# Designing a helical minibinder against a cold-shock protein

The target is a cold-shock protein from Candidatus Lokiarchaeota, a member of a family known for binding single-stranded nucleic acids. Its site consists of strands bearing the aromatic residues tryptophan and phenylalanine, bordered by loops rich in lysine and arginine.

Target sequence: MATGTVKWFNSRKGFGFITPSEGDKDVFVHYSAILTDGNEFATLYEGDEVTFESVQGEKGMEAHDVKVTKKAPRQERRGRNYNNNYY

Starting binder: SKKEKKEFLKAFKKFEKLFNKYEKKNNGDFSEKDFDELSDLFIDMFWRFQDYFEEFQDELGKKLDNADDDTKMLRVMRKILKKAIKKALAQ

Predicted starting complex, target first:
Amino acid sequence: MATGTVKWFNSRKGFGFITPSEGDKDVFVHYSAILTDGNEFATLYEGDEVTFESVQGEKGMEAHDVKVTKKAPRQERRGRNYNNNYY
Amino acid sequence: SKKEKKEFLKAFKKFEKLFNKYEKKNNGDFSEKDFDELSDLFIDMFWRFQDYFEEFQDELGKKLDNADDDTKMLRVMRKILKKAIKKALAQ
């Protein structure tokens, strides 16, 4: 069980990276690895705090069983503050 | 490895062939189906050949955030892919 913060996630194609709380390399995440209760669209947002399992893939670590533990602020005003990760 | 580099080069050539074909077909734009095919190929390469993309991860994320349509996303992906293949061939 590892923890980290979503570095970026492209919702159009459902992939991105998590910066782990411990360690030195970002971990690849695909939308299929995101745990949901079945009522939510499987996505992540920059700044979300997550738990996950690091699994050694073919060429590197990848995240599995990703669960959001603390949501970063969601906000429609990203255009006004898009250079800033506050929401 | 030599095997990994050869596999990456093969996947890159497939992507480039399809990219050029689809770009010509739609006069610089990409249909939704063509976008899905090309973007899936890119993500597969990015996933399987992560070491070659490592130094470009931050650039990819930033540029994808700035891409506001599918065609721009594909051009960003192609640009990053070309950088990664150049790195792989230099090793």

The 91-residue binder meets the site mainly through its second helix, with help from its third. Each variant is built on the running best and compared with it. All structures and judgments of binding here come from computation, not experiment.

## Variant 1: W47->H

The binder's W47, in helix 2, rests against target F28 and E62. With histidine there, the modelled interface improves, giving a new running best. H47 keeps both contacts, reaches target K59 and hydrogen-bonds to the backbone of M61. A smaller, more polar ring probably suits this boundary between aromatic surface and loop.

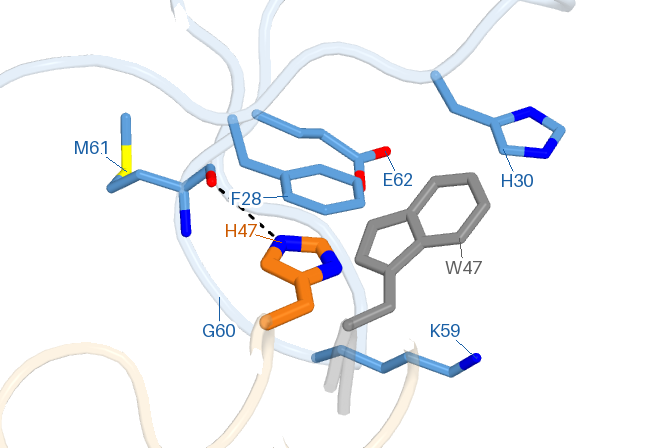
W47->H near target F28, K59, M61 and E62, with the old side chain gray, the new one orange and target residues blue. Here and below, any dashes link polar atoms that lie close in one sampled model; the description keeps to bonds found in a majority of the models.

## Variant 2: T71->D

Binder T71, in helix 3, has no lasting contact with the target. The modelled interface is essentially unchanged, and the mutation is dropped. Aspartate finds no partner either.

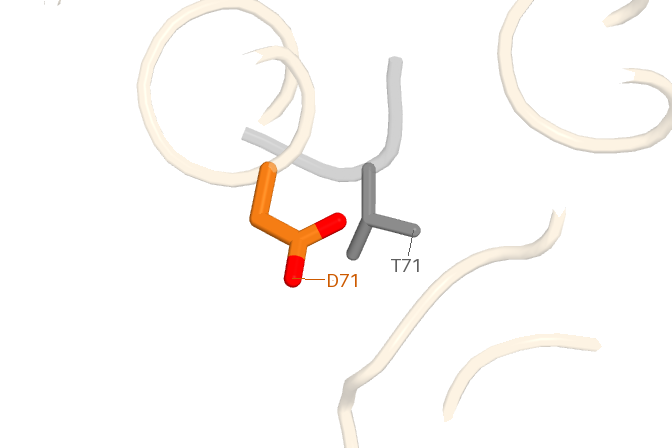
T71->D, with no target residue near enough to draw.

## Variant 3: N66->E, M73->F

Binder N66 makes no steady contact, while M73 in helix 3 leans on target R12. The modelled interface improves, and both mutations are kept. F73 spreads across target N10, R12 and K13, and binder F46 gains target F28. Since E66 remains out of contact, the broad ring is the likelier cause, though the mutations are not separated.

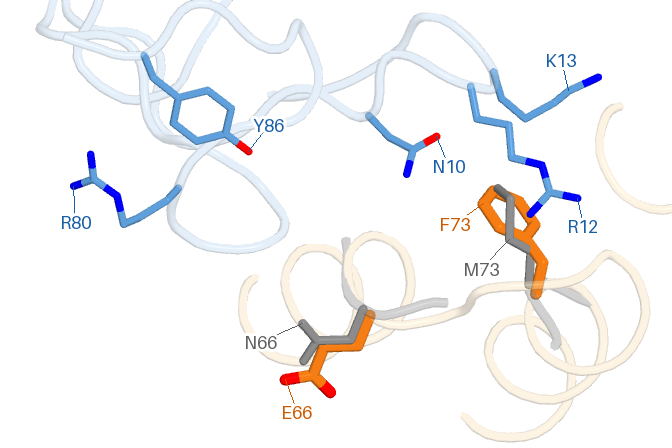
M73->F and N66->E, shown with target N10, R12 and K13.

## Variant 4: D40->N, Q57->M, L60->H

Binder D40 forms a salt bridge with target K13, Q57 engages target K7, W8 and F17, and L60 lies against W8. The modelled interface deteriorates sharply, so the variant is discarded. No reliable pose emerges. Losing a charge pair and putting a polar ring beside the tryptophan are both plausible causes.

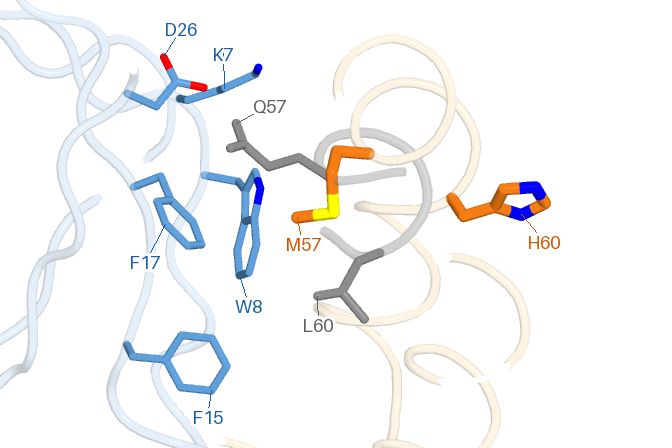
Q57->M and L60->H near target K7, W8 and F17.

## Variant 5: F46->Y, L60->M, L64->M

Binder F46 touches target W8, F15, F17 and F28, with L60 on W8 and L64 on F15. Here the modelled interface deteriorates severely, and nothing is retained. The binder cannot be placed with confidence. An added hydroxyl or the flexible methionines may fit the aromatic surface poorly.

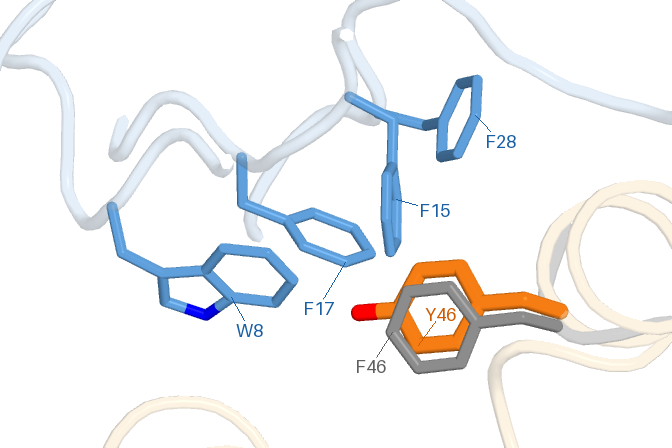
F46->Y, overlaid on the earlier design's pose, with target W8, F15, F17 and F28.

## Variant 6: F46->A, E54->Q, R78->H

Binder F46 lies among the target's aromatic rings, whereas E54 and R78 have no steady partners. The modelled interface improves, and this becomes the running best.

A46 only grazes target F17, and H78 stays out of contact. Q54, however, meets target K25 and hydrogen-bonds to the D26 backbone. Binder H47 adds a hydrogen bond to target E62, and Q50 one to the F28 backbone. Removing bulk may let the helix settle closer, while an amide may sit better than an acid beside target D26.

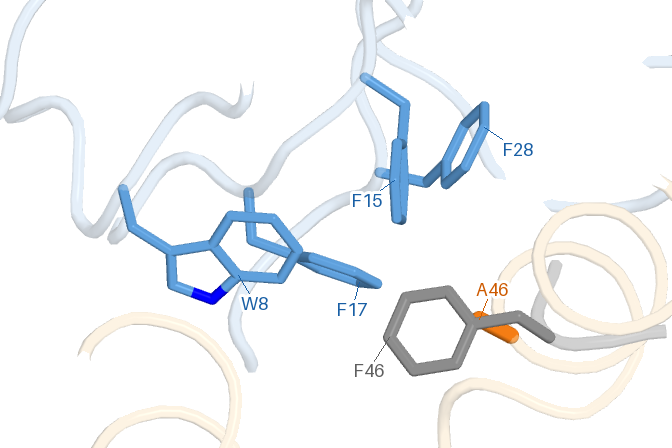
F46->A amid target W8, F15, F17 and F28.

## Variant 7: N20->K, Q57->L, D70->N

Binder N20, in helix 1, is out of contact. Q57 hydrogen-bonds to target W8 and touches F17 and D26, while D70 just brushes target R12. Together the mutations improve the modelled interface and are carried forward.

L57 lies against target K7, F17 and D26, keeping its backbone hydrogen bond to W8. N70 hydrogen-bonds to target R12, which also gains a salt bridge from binder E32; K20 touches nothing. Nonpolar packing and a better-held arginine could both contribute.

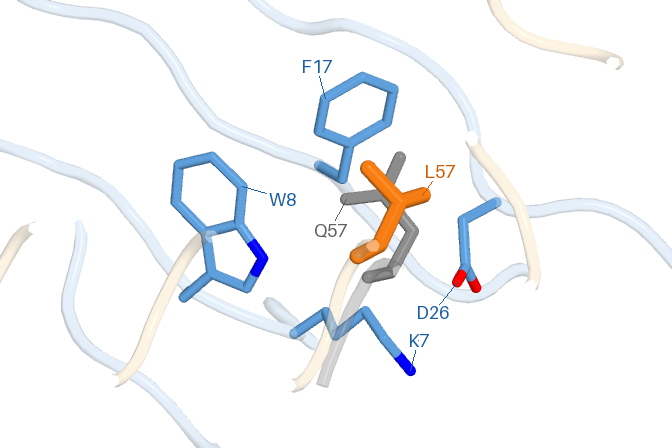
Q57->L beside target K7, W8, F17 and D26.

## Variant 8: L64->P, D65->L, F73->K

Binder L64 contacts target F15, D65 skims N10, and F73 covers N10, R12 and K13. The modelled interface deteriorates, and the running best stands. P64 and L65 make no steady contact, and K73 brings positive charge close to target R12. Repulsion is a likely cost, and proline may also distort helix 2.

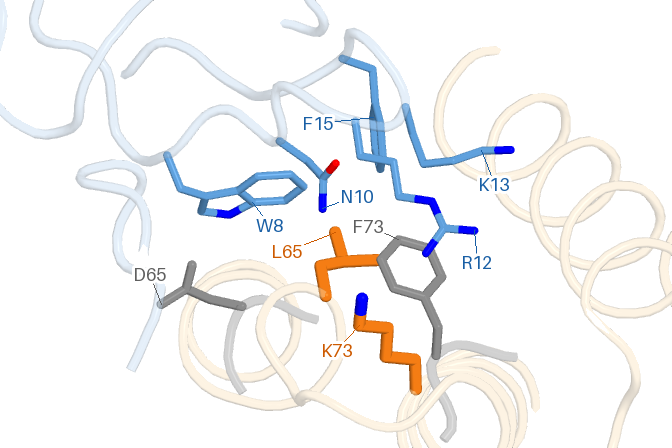
F73->K and D65->L near target N10, R12 and K13.

## Variant 9: F35->Y, R48->M, D58->Y

Binder F35 rests on target R12 and K13, R48 touches K59, and D58 pairs with K7. The modelled interface holds level, so the variant is set aside. Y35 hydrogen-bonds to target R12, M48 still meets K59, and Y58 hardly reaches K7. The new bond may offset the lost salt bridges of binder D58 and E32, or these may matter little.

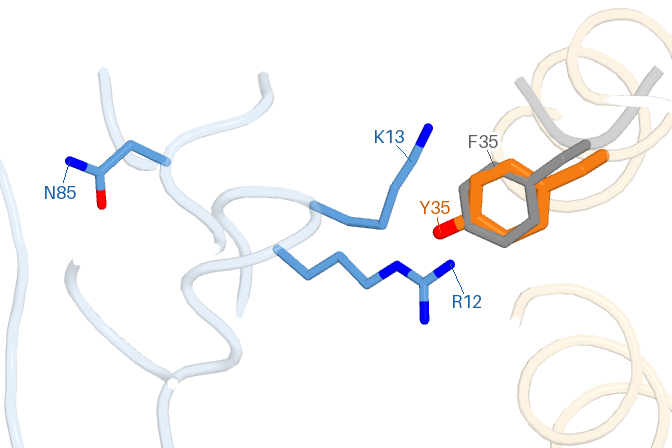
F35->Y next to target R12 and K13.

## Variant 10: K6->R, H47->N, L60->I

Binder K6 is out of contact, H47 hydrogen-bonds to target M61 and E62, and L60 touches W8. This combination makes the modelled interface deteriorate and is rejected. I60 still meets the tryptophan, but N47 loses both hydrogen bonds, and binder Q50 loses its bond to target F28. Asparagine may be too short to replace histidine.

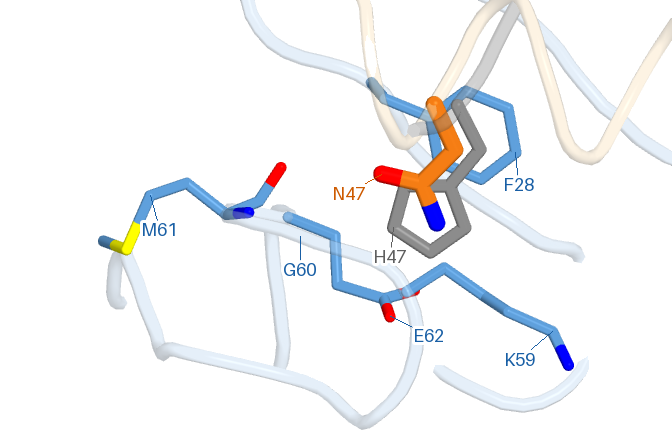
H47->N near target F28, K59, M61 and E62.

## Variant 11: D51->E

Binder D51 makes a salt bridge with target K25. Lengthening it leaves the modelled interface about the same, and aspartate stays. E51 has no steady partner, suggesting that this charge pair adds little.

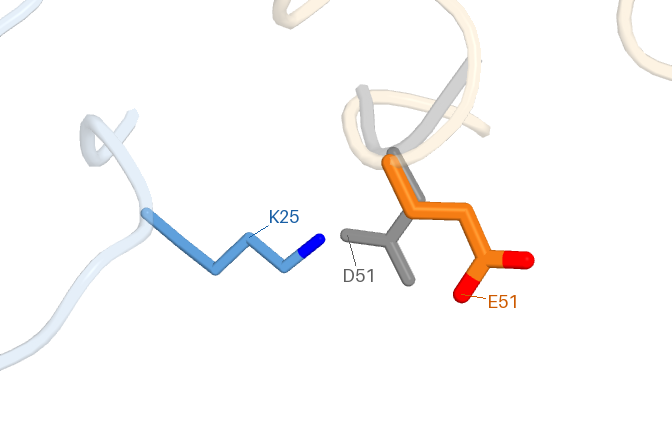
D51->E beside target K25.

## Variant 12: F73->Q

Binder F73 lies across target N10, R12 and K13. No clear change in the modelled interface follows, and phenylalanine remains. Q73 hydrogen-bonds to target N10 and rests on R12, so a neutral polar contact can apparently substitute for some ring packing.

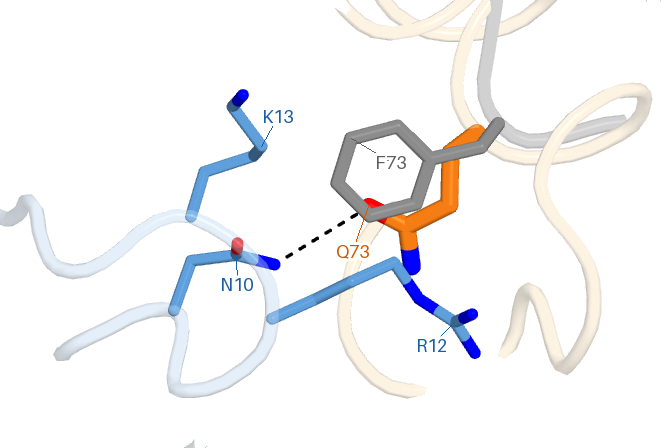
F73->Q with target N10, R12 and K13.

## Variant 13: D51->A, D58->N, F73->Y

Binder D51 and D58 pair with target K25 and K7, and F73 covers the loop around R12. The modelled interface is again comparable, and the running best is unchanged. A51 loses contact, N58 hydrogen-bonds to target K7, and Y73 keeps the packing while bonding to N10. Both salt bridges seem dispensable in this setting.

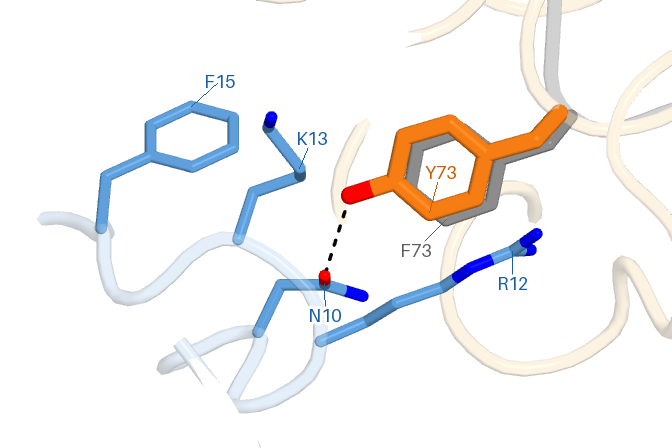
F73->Y near target N10, R12, K13 and F15.

## Variant 14: E7->R, E55->P, K63->E

None of these binder residues, E7 in helix 1 or E55 and K63 in helix 2, steadily touches the target. The modelled interface stays much as it was, and none of the mutations is adopted. The replacements also lack partners, which probably explains the indifference, even to proline.

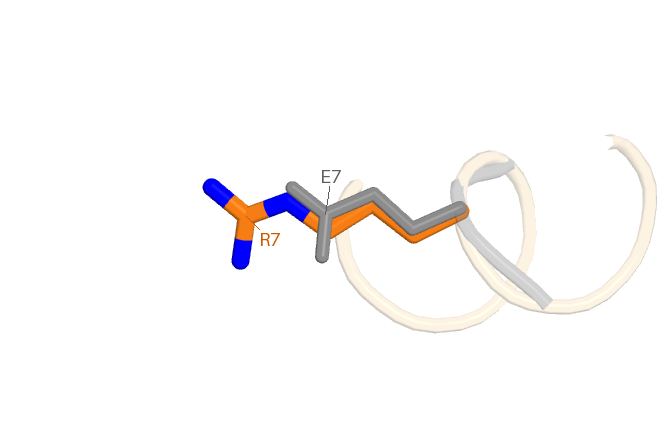
E7->R, with no target residue within drawing range.

## Variant 15: L60->K, N70->K

Binder L60 sits against target W8, and N70 hydrogen-bonds to R12. With lysines at both, the modelled interface deteriorates greatly, and the pair is rejected. Neither holds a contact, and binder L57 slips off target K7 and D26. Lost packing and added positive charge near a basic site are both likely penalties.

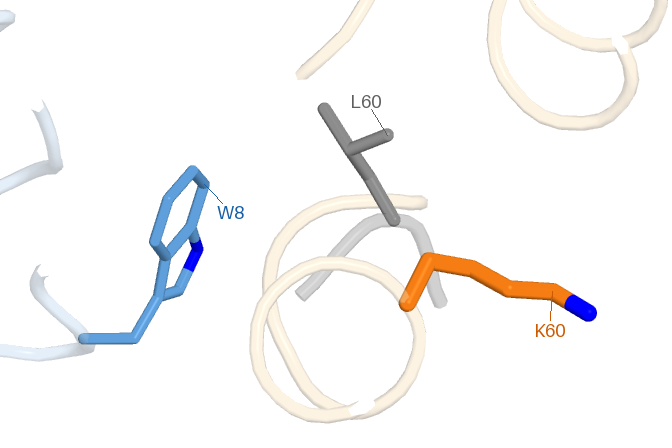
L60->K beside target W8.

## Variant 16: D36->E, D44->K, D58->E

Binder D36, D44 and D58 form salt bridges with target K13, K59 and K7, respectively. The modelled interface neither gains nor loses appreciably, so the aspartates stay. E36 keeps its bridge, K44 loses contact, and E58 only grazes target K7 and W8. A new backbone hydrogen bond between binder R48 and target K59 may compensate.

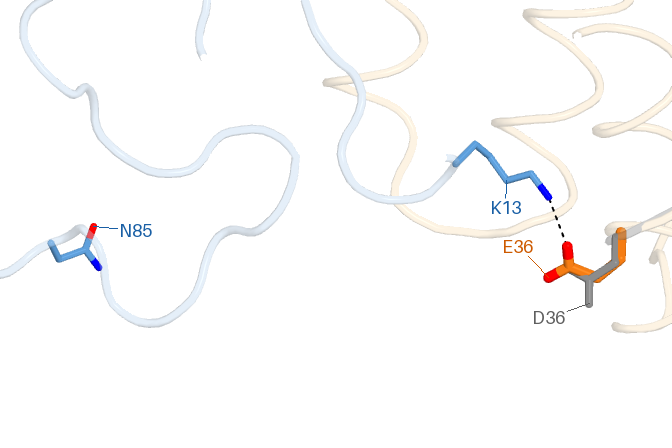
D36->E near target K13 and N85.

## Variant 17: I43->A, L57->M, L64->E

Binder I43 touches target K13, F15 and F28; L57 meets K7, F17 and D26; and L64 contacts F15. A large deterioration of the modelled interface rules this variant out. A43 retains only target F15, M57 only F17, and E64 shifts to W8 and N10. Thinner nonpolar cover over the aromatic surface is the probable cause, though no single mutation can be blamed.

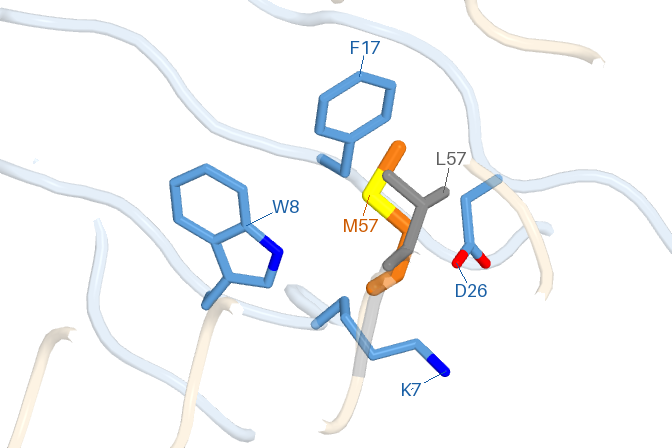
L57->M with target K7, W8, F17 and D26.

## Variant 18: D36->N, L60->I, D68->P

Binder D36 pairs with target K13, L60 touches W8, and D68 sits in a loop without a partner. The modelled interface shows no real change, and the variant is not kept. N36 hydrogen-bonds to target K13, I60 stays on W8, and P68 touches nothing. Isoleucine's acceptability here points toward H47->N as the cost in variant 10.

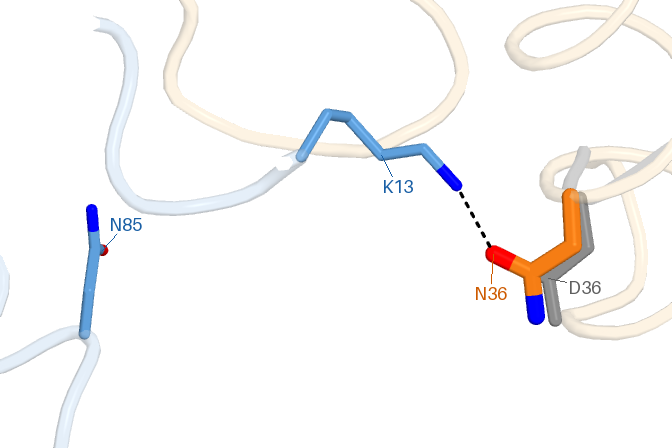
D36->N near target K13 and N85.

## Variant 19: E16->D, M77->L, I85->V

Binder M77, in helix 3, reaches target F15, while E16 and I85 make no steady contact. The modelled interface remains on a par with the running best, which is retained. None of the new residues holds a contact, so the methionine's contribution appears minor.

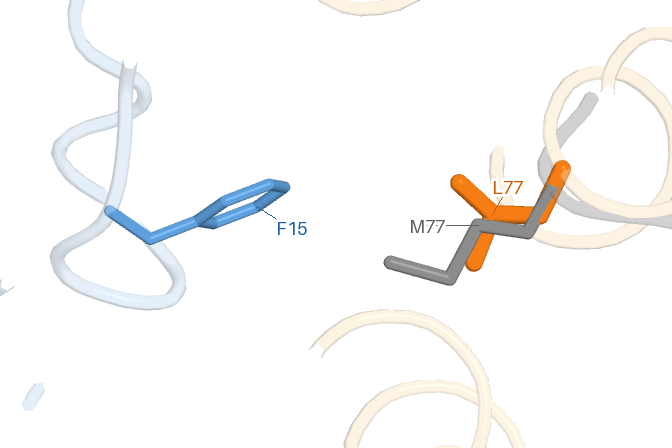
M77->L beside target F15.

## What the target wants from a binder

The overall best is variant 7, whose modelled interface is confidently placed and much improved over the start. It carries N20->K, F46->A, W47->H, E54->Q, Q57->L, N66->E, D70->N, M73->F and R78->H.

Final binder: SKKEKKEFLKAFKKFEKLFKKYEKKNNGDFSEKDFDELSDLFIDMAHRFQDYFQEFLDELGKKLDEADDNTKFLRVMHKILKKAIKKALAQ

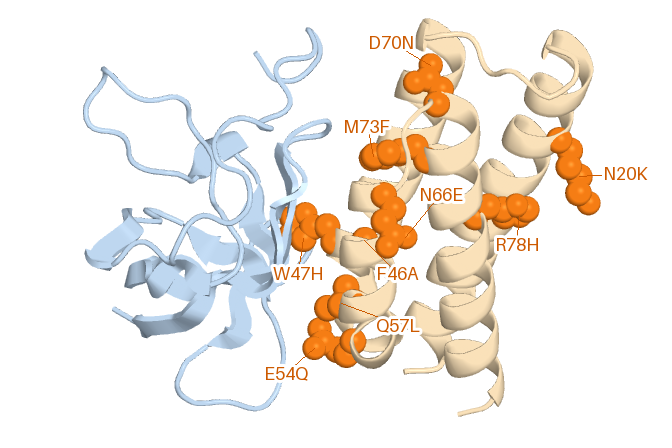
The final complex, with the target pale blue, the binder pale orange and side chains that differ from the start as orange spheres.

The predictions favor branched nonpolar side chains at binder positions 43, 57, 60 and 64, over target W8, F15, F17 and F28. Isoleucine can serve at 60, and alanine suffices at 46. Beside this patch, they favor histidine at 47 and glutamines at 50 and 54, which hydrogen-bond to the target's backbone. Only histidine 47 is shown to help on its own.

Around target R12 and K13, the preferred design has an aromatic ring at binder position 35, aspartate at 40, asparagine at 70 and an uncharged residue at 73, whether phenylalanine, tyrosine or glutamine. The salt bridges from binder positions 32, 36, 44, 51 and 58 appear individually negotiable. The predictions argue against lysine at 60, 70 or 73, against shortening histidine 47, and against stripping nonpolar cover from the aromatic patch, although each warning comes from mutations made in combination.